User: An arginine on a target loop sits amid a cluster of acidic side chains from a nanobody. The target is a DUF6916 domain-containing protein from Maricaulis.

Target sequence: MKLLEDLKPEDFETLVGKAFELDGHTVTLKKVETREAPGKKFRAPMSLVFAGPEDTGVIAGTHTLSHPDIGEHALLVHRVTDPDEPTYEIVLG

Starting nanobody: EVQLVESGGGLVQTGDSLRLSCAASGSTLDFSLMAWFRQAPGKQRELVARVWIDGDIEYADFAKVRFTISRDTAKQTVYLQMSSLRPEDTAVYYCAVVYGLRPYWGQGTQVTVSS

Here is the predicted structure of the unmutated complex.
């Protein structure tokens, strides 16, 4: 089980298309996006985009994301607009 | 740990402006993201605006024209300038930051816009 501080974009990129649990609801990782850090002392931010059912009850806030390969972590989650399916974004720094 | 204090809320009239501030505790911290959210009565909390560590800014559609997010990294403070306020902007406004992969939230500041 990985510590939160040890998570990298690569840990999620191999899991695109796989199921995760978000507050006990099944969601599917669709995409991992990264940004350049403004200097070597900063951690590069990343966004994880998930598809999930409308009935998760997730509102913007801190919610628990889990998967056997990454462990269980309390992260910033909010709903984003997508014309095709209920979509959630999780931001990690 | 990071603690956030929002200020600048209050009761205003339709068409007024307000500037919200969110100050982070104590030390110089490099937040990957600083953001404003709001929760109106009977509604879910929603993103208003956010600024990434690289300076990139994103707004919700309802905020693009009337609201401006900015930050002062020397003061560890993020601002939300709200203009042309309307009754539907009535909400508790929350500051959030991401530091060390962890989210931190303020307790919120009430903005009430009367007609």
């Amino acid at each position: 089980m990985k510590l939160l501080e040890d998570l990298k974009p690569e840990d999620f990129e191999t899991l695109v298309g796989k199921a995760f649990e978000l507050d006990g609801h099944t969601v599917t990782l669709k995409k991992v996006e990264t940004r350049e850090a403004p200097g070597k002392k900063f951690r590069a931010p990343m966004s994880l985009v998930f598809a999930g059912p409308e009935d998760t009850g997730v509102i913007a806030g801190t919610h628990t994301l889990s998967h056997p390969d990454i462990g269980e972590h309390a992260l910033l989650v909010h709903r984003v607009t997508d014309p095709d399916e209920p979509t959630y974004e999780i931001v990690l720094g | 740990e990071v603690q956030l204090v929002e200020s600048g809320g209050g009761l205003v009239q339709t068409g007024d402006s307000l500037r919200l501030s969110c100050a982070a505790s104590g030390s110089t911290l490099d937040f990957s993201l600083m953001a404003w959210f709001r929760q109106a009565p009977g509604k879910q909390r929603e993103l208003v605006a956010r600024v990434w560590i690289d300076g990139d800014i994103e707004y919700a559609d309802f905020a693009k024209v009337r609201f401006t997010i900015s930050r002062d990294t020397a003061k560890q403070t993020v601002y939300l300038q709200m203009s042309s306020l309307r009754p539907e902007d009535t909400a508790v406004y929350y500051c959030a930051v991401v530091y060390g992969l962890r989210p931190y939230w303020g307790q919120g500041t009430q903005v009430t816009v009367s007609s």

How do they meet?

Advisor: That arginine is target R35, salt-bridged to D54, D56 and E58 in the binder's CDR2. CDR1 lies against target F42, P45 and V91, while CDR3 reaches from target L4 and E5 to the strand carrying L76, which the framework also covers. All structures and outcomes here are computed predictions, with no experimental measurement behind them.

Numbering runs sequentially along each chain rather than by an antibody scheme. Residues are the binder's unless marked as the target's.

User: In CDR1, S32 rests against target P45 and G93. What does S32->A do?

Advisor: It scores above the start and becomes the working design. Alanine keeps the same neighbours, though F37 loses target L76. The serine hydroxyl has no evident partner across the interface, so a plain methyl may fit more comfortably.

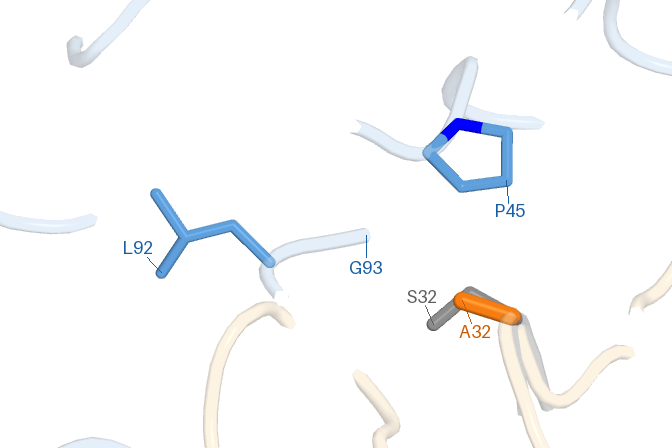
S32->A near target P45, L92 and G93, with the old side chain gray, the new one orange and target residues blue. Throughout, dashed lines are the polar contacts of just the one model drawn; the text goes by what most predictions agree on, which may be fewer bonds.

User: D56 lies along target R35 and pairs with its charge. What about D56->R?

Advisor: The variant scores below the working design. A positive side chain now sits close to target R35, probably turning attraction into repulsion.

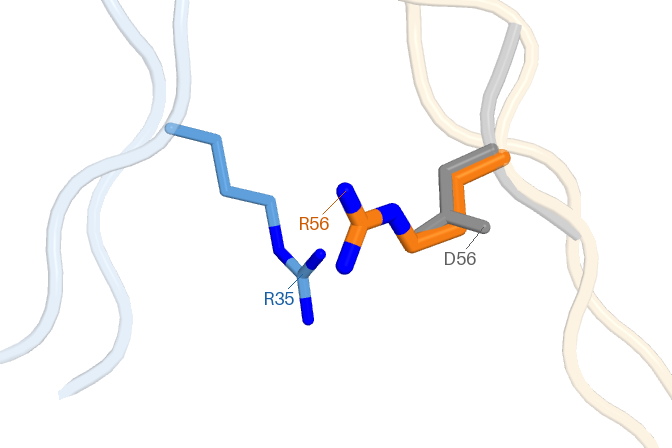
D56->R beside target R35.

User: D54 also bridges to target R35. How does D54->E fare?

Advisor: It scores about level, so D54 stays. Glutamate keeps the bridge and leans on the arginine, but D56 stops packing there and R50 loses its hydrogen bond to target H78. The gains and losses may cancel.

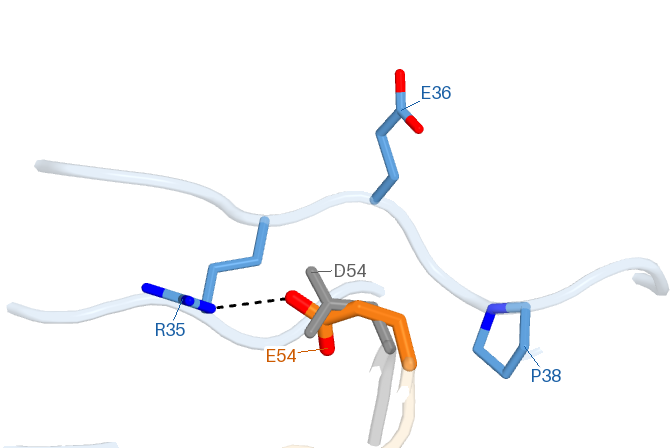
D54->E with target R35, E36 and P38.

User: Suppose L33->G, E58->L, V98->Q and P103->V come together. L33 touches target V91, E58 bridges to target R35, V98 meets target L76 and L92, and P103 covers target T62, L75 and L76.

Advisor: That combination scores far below the working design. The nanobody cannot be placed reliably, so there are no new contacts to read. Disturbing several nonpolar contacts and a salt bridge at once is a plausible cause, but no single substitution can be blamed.

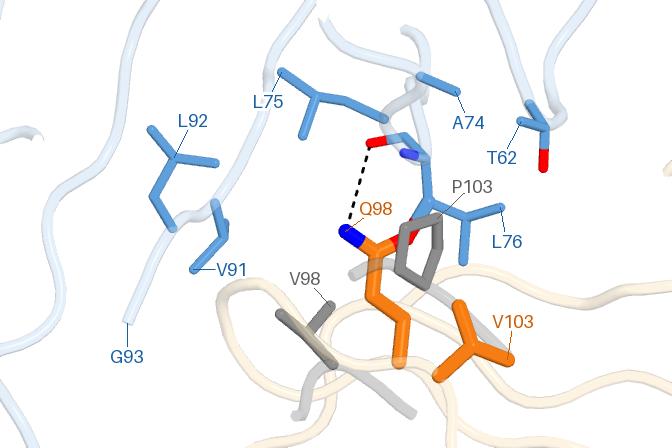
V98->Q and P103->V with target T62, L75, L76 and L92.

User: In CDR3, L101 touches target L4, E5, R43, L92 and G93, with a backbone hydrogen bond to that glycine. What happens with L101->E?

Advisor: This one scores below the working design. Glutamate gains a salt bridge to target R43, but packs only against target L4 and loses the backbone bond. The new charge pair apparently cannot make up for that looser fit.

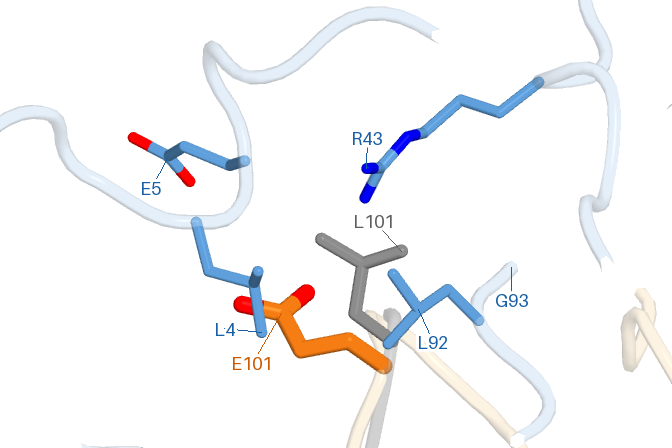
L101->E among target L4, E5, R43, L92 and G93.

User: And P103->S, where proline sits on target T62, L75 and L76?

Advisor: Serine scores below proline. It hydrogen-bonds to target T62 and keeps L76 but loses L75, while L101 lets go of target E5, R43 and G93. Proline's rigid ring probably both fills this spot and shapes the loop.

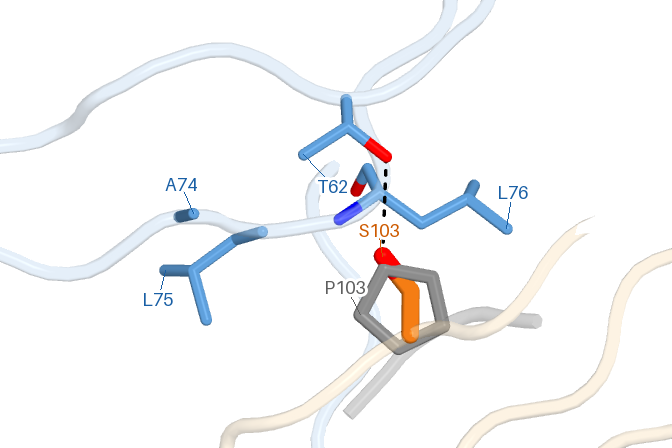
P103->S with target T62, A74, L75 and L76.

User: L33 contacts target V91. How does its isomer compare, L33->I?

Advisor: It scores below the working design. Isoleucine keeps target V91 and adds G93, but A32 loses its contacts and F31 replaces D30 against target F42. Branching nearer the backbone may shift CDR1 unfavorably, though the contacts do not settle it.

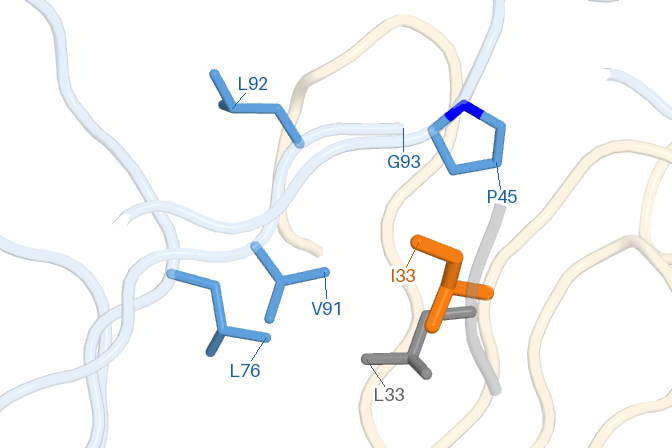
L33->I with target P45, L76, V91, L92 and G93.

User: Take D54->G, E58->D, G100->N and L101->F together. Both acids bridge to target R35, G100 grazes target L4 and G93, and L101 lies among target L4, E5, R43, L92 and G93.

Advisor: The variant scores above the working design, and all four substitutions carry forward. F101 reaches target L7 and M46 while giving up G93. D58 keeps its bridge, and G54 and N100 only brush the target. The ring's wider reach could help, but its share is not isolated. An acid at 54 appears dispensable in this setting.

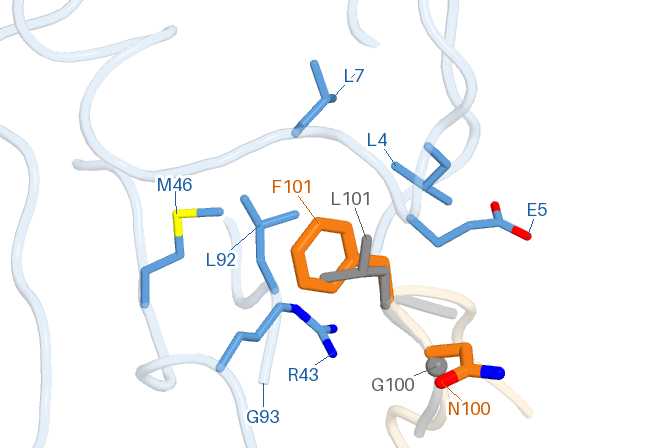
L101->F and G100->N with target L4, E5, L7, R43, M46 and L92.

User: D56 still pairs with target R35. What comes of D56->F?

Advisor: Phenylalanine scores below aspartate. The ring lies against the arginine, as aromatic rings often do, but the salt bridge is gone. Negative charge seems more useful here than packing alone.

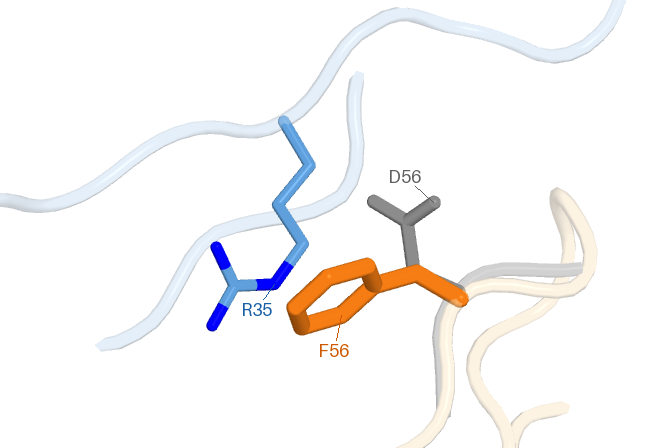
D56->F beside target R35.

User: What about F31->W, L33->F, W52->M and G54->A? F31 touches target F42, L33 meets target V91 and G93, W52 spans target R35, P45, M46, V91 and G93, and G54 skims target E36 and P38.

Advisor: Together they score below the working design. W31 keeps target F42, F33 meets target L76 and V91, and A54 stays marginal. M52 finds no lasting contact, and the D58 bridge disappears. Losing the broad tryptophan face at 52 is a likely cost, though the other substitutions may contribute.

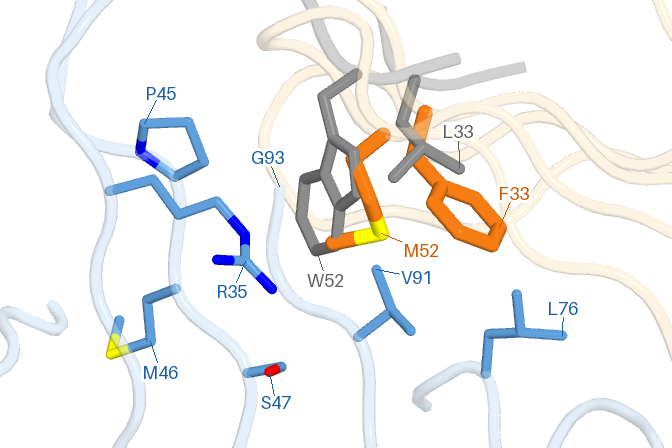
W52->M and L33->F with target R35, P45, M46, L76 and V91.

User: Consider D56->G, D58->E, F101->L and P103->Y. The acids pair with target R35, F101 occupies the patch around target L4, M46 and L92, and P103 covers target T62, L75 and L76.

Advisor: This set scores far below the working design, with no dependable binding arrangement predicted. E58 and L101 merely restore starting residues, so suspicion falls on the missing acid at 56 and the bulky tyrosine at 103.

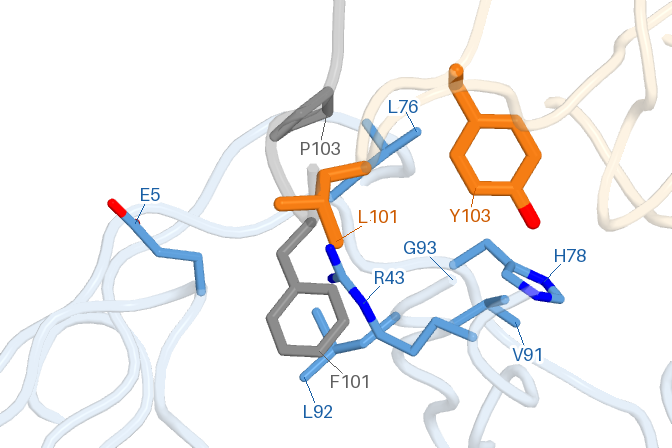
F101->L and P103->Y with target E5, R43, L76, H78 and L92.

User: How about W52->N with D56->Y? The tryptophan stretches from target R35 across P45 to V91, and the aspartate bridges to target R35.

Advisor: The pair scores below the working design. N52 touches only target P45. Y56 lies against target R35 and hydrogen-bonds to it, but neither 56 nor 58 now makes a salt bridge. Reduced packing and lost charge pairing could both matter.

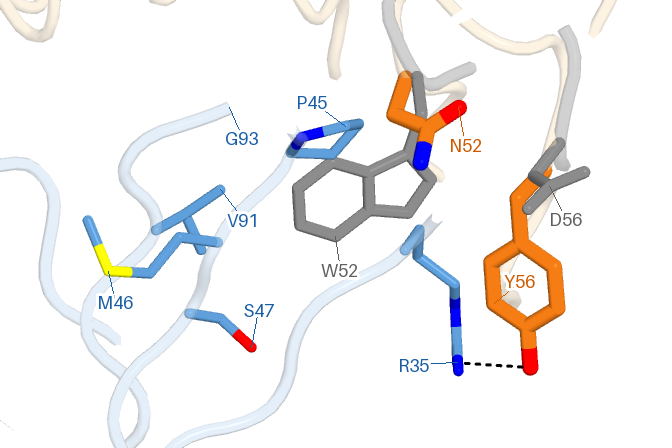
W52->N and D56->Y with target R35, P45, M46 and V91.

User: What of F31->D, L33->F, G54->D and F101->L? F31 meets target F42, L33 touches target V91 and G93, G54 hardly reaches the target, and F101 extends to target L7 and M46.

Advisor: The result scores below the working design. D31 keeps target F42, F33 touches target L76 and V91, and D54 regains its bridge to target R35. L101 holds target L4, R43 and L92 but misses E5, L7 and M46. The restored bridge does not rescue the set, and the source of the loss remains open.

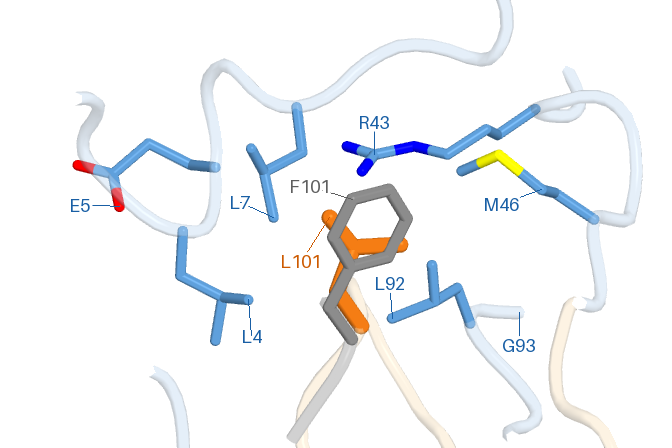
F101->L with target L4, E5, L7, R43, M46 and L92.

User: V98 in CDR3 sits against target L76 and L92. What does V98->L change?

Advisor: Leucine scores below valine. It keeps target L92 but trades L76 for V91, while L33 loses target V91 and W52 loses target G93. The longer side chain may crowd its own neighbours off the surface.

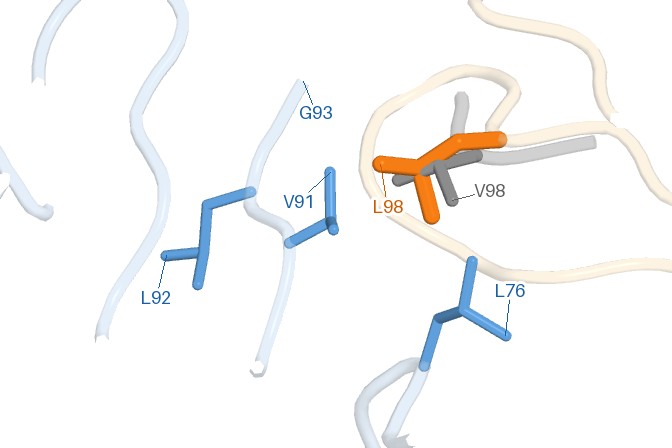
V98->L with target L76, V91, L92 and G93.

User: And P103->R, at the proline's seat on target T62, L75 and L76?

Advisor: Arginine scores far below proline, and the modelled complex is too uncertain to assign contacts. A long, charged side chain probably fits poorly against this largely nonpolar surface, and the loop also loses proline's stiffness.

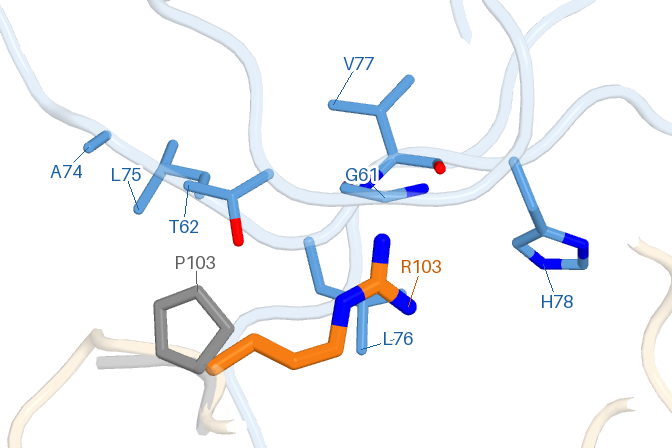
P103->R laid onto the earlier design's pose, with target T62, A74, L75, L76 and H78.

User: L29 in CDR1 has no stable contact with the target, and D56 bridges to target R35. What happens with L29->K and D56->E?

Advisor: This variant scores above the working design and replaces it. E56 keeps the bridge and also lies along the arginine, while K29 stays off the interface. Elsewhere, F101 gains a backbone hydrogen bond to target G93. Glutamate's extra reach may help, but so might a more polar residue at 29.

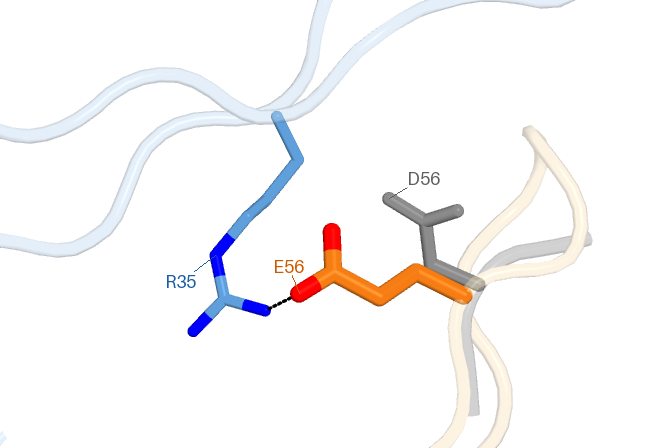
D56->E beside target R35.

User: Take R50->N, I53->V, D58->E and V98->I. R50 bonds to target H78 and E89 while sitting near the like charge of target R35. I53 touches target P38, F42 and P45, D58 pairs with target R35, and V98 meets target L76.

Advisor: The combination scores below the working design. N50 has no consistent partner, and V53 swaps target F42 for A37. E58 keeps its bridge but approaches the negative target E89, and I98 adds target V91. Removing R50 may leave those two acids unbalanced, although this variant cannot separate the causes.

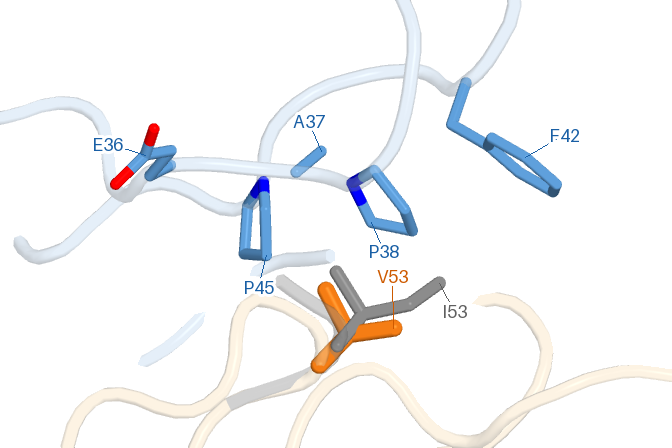
I53->V with target E36, A37, P38, F42 and P45.

User: F101 now contacts target L4, E5, R43, L92 and G93, including the backbone bond. How does F101->S do?

Advisor: Serine scores above phenylalanine and enters the working design. It retains target L4, L92 and the backbone bond, and adds hydrogen bonds to target R43 and the backbone of target G93. N100 also forms a backbone bond to that glycine. A small, neutral polar residue seems to let the loop settle closely against the end of the target chain.

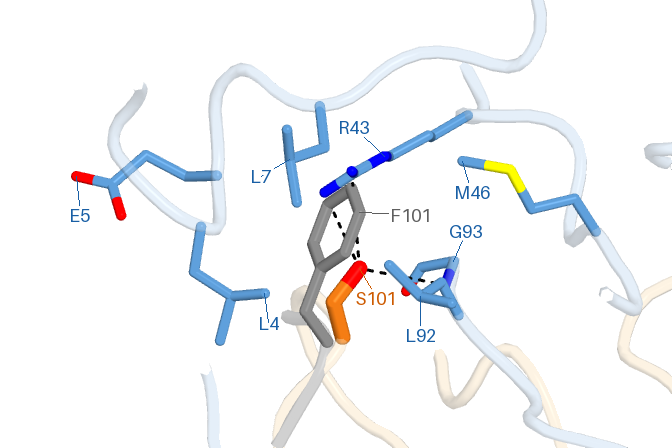
F101->S with target L4, R43, L92 and G93.

User: With S101 touching target L4 and L92 and bonding to target R43 and G93, what about S101->W?

Advisor: Tryptophan scores below serine. It touches more of the target, adding E5 and M46, and keeps its own backbone bond. However, serine's extra hydrogen bonds vanish, as does the N100 backbone bond. That network appears to be worth more than added bulk.

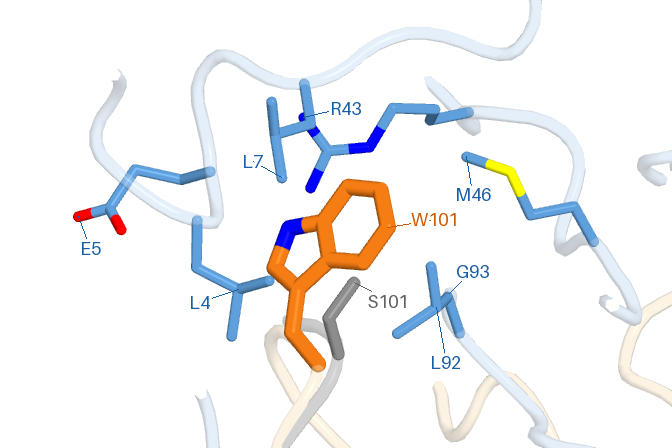
S101->W with target L4, E5, R43, M46, L92 and G93.

User: Which design comes out best overall?

Advisor: The one carrying L29->K, S32->A, D54->G, D56->E, E58->D, G100->N and L101->S. It scores far above the start, and its interface is predicted with confidence.

Its sequence is: EVQLVESGGGLVQTGDSLRLSCAASGSTKDFALMAWFRQAPGKQRELVARVWIGGEIDYADFAKVRFTISRDTAKQTVYLQMSSLRPEDTAVYYCAVVYNSRPYWGQGTQVTVSS

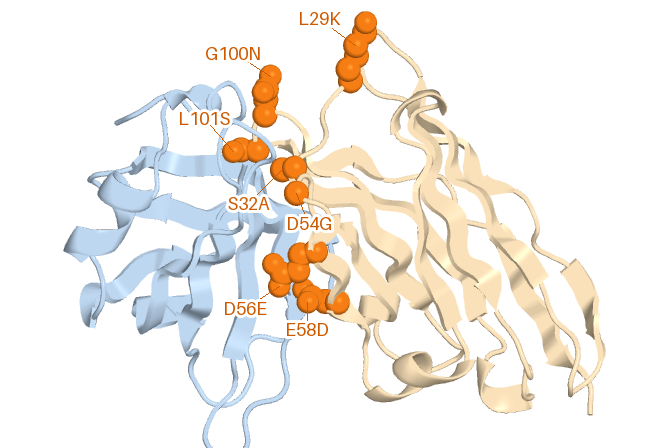
The whole final complex, with the target pale blue, the binder pale orange and side chains that differ from the start as orange spheres.

User: What does this target want from a binder?

Advisor: The predictions favor acids at 56 and 58 facing target R35, with the clearest evidence at 56, while 54 can do without one. Beside them, the best design keeps a broad W52 over target P45 and V91, I53 against target P38 and F42, and R50 paired with target E89, though those three positions change only in combinations.

Across the target's nonpolar surface, the predictions prefer closely fitted shapes: alanine at 32, leucine at 33, valine at 98 and especially proline at 103. Framework F37 and W105 complete the cover of target L76. At 101 they favor serine, which hydrogen-bonds to target R43 and G93, over a large ring.

The choices they disfavor are a positive or aromatic residue at 56, glutamate or tryptophan at 101, isoleucine at 33, leucine at 98, and replacing the proline at 103, above all with a long charged side chain.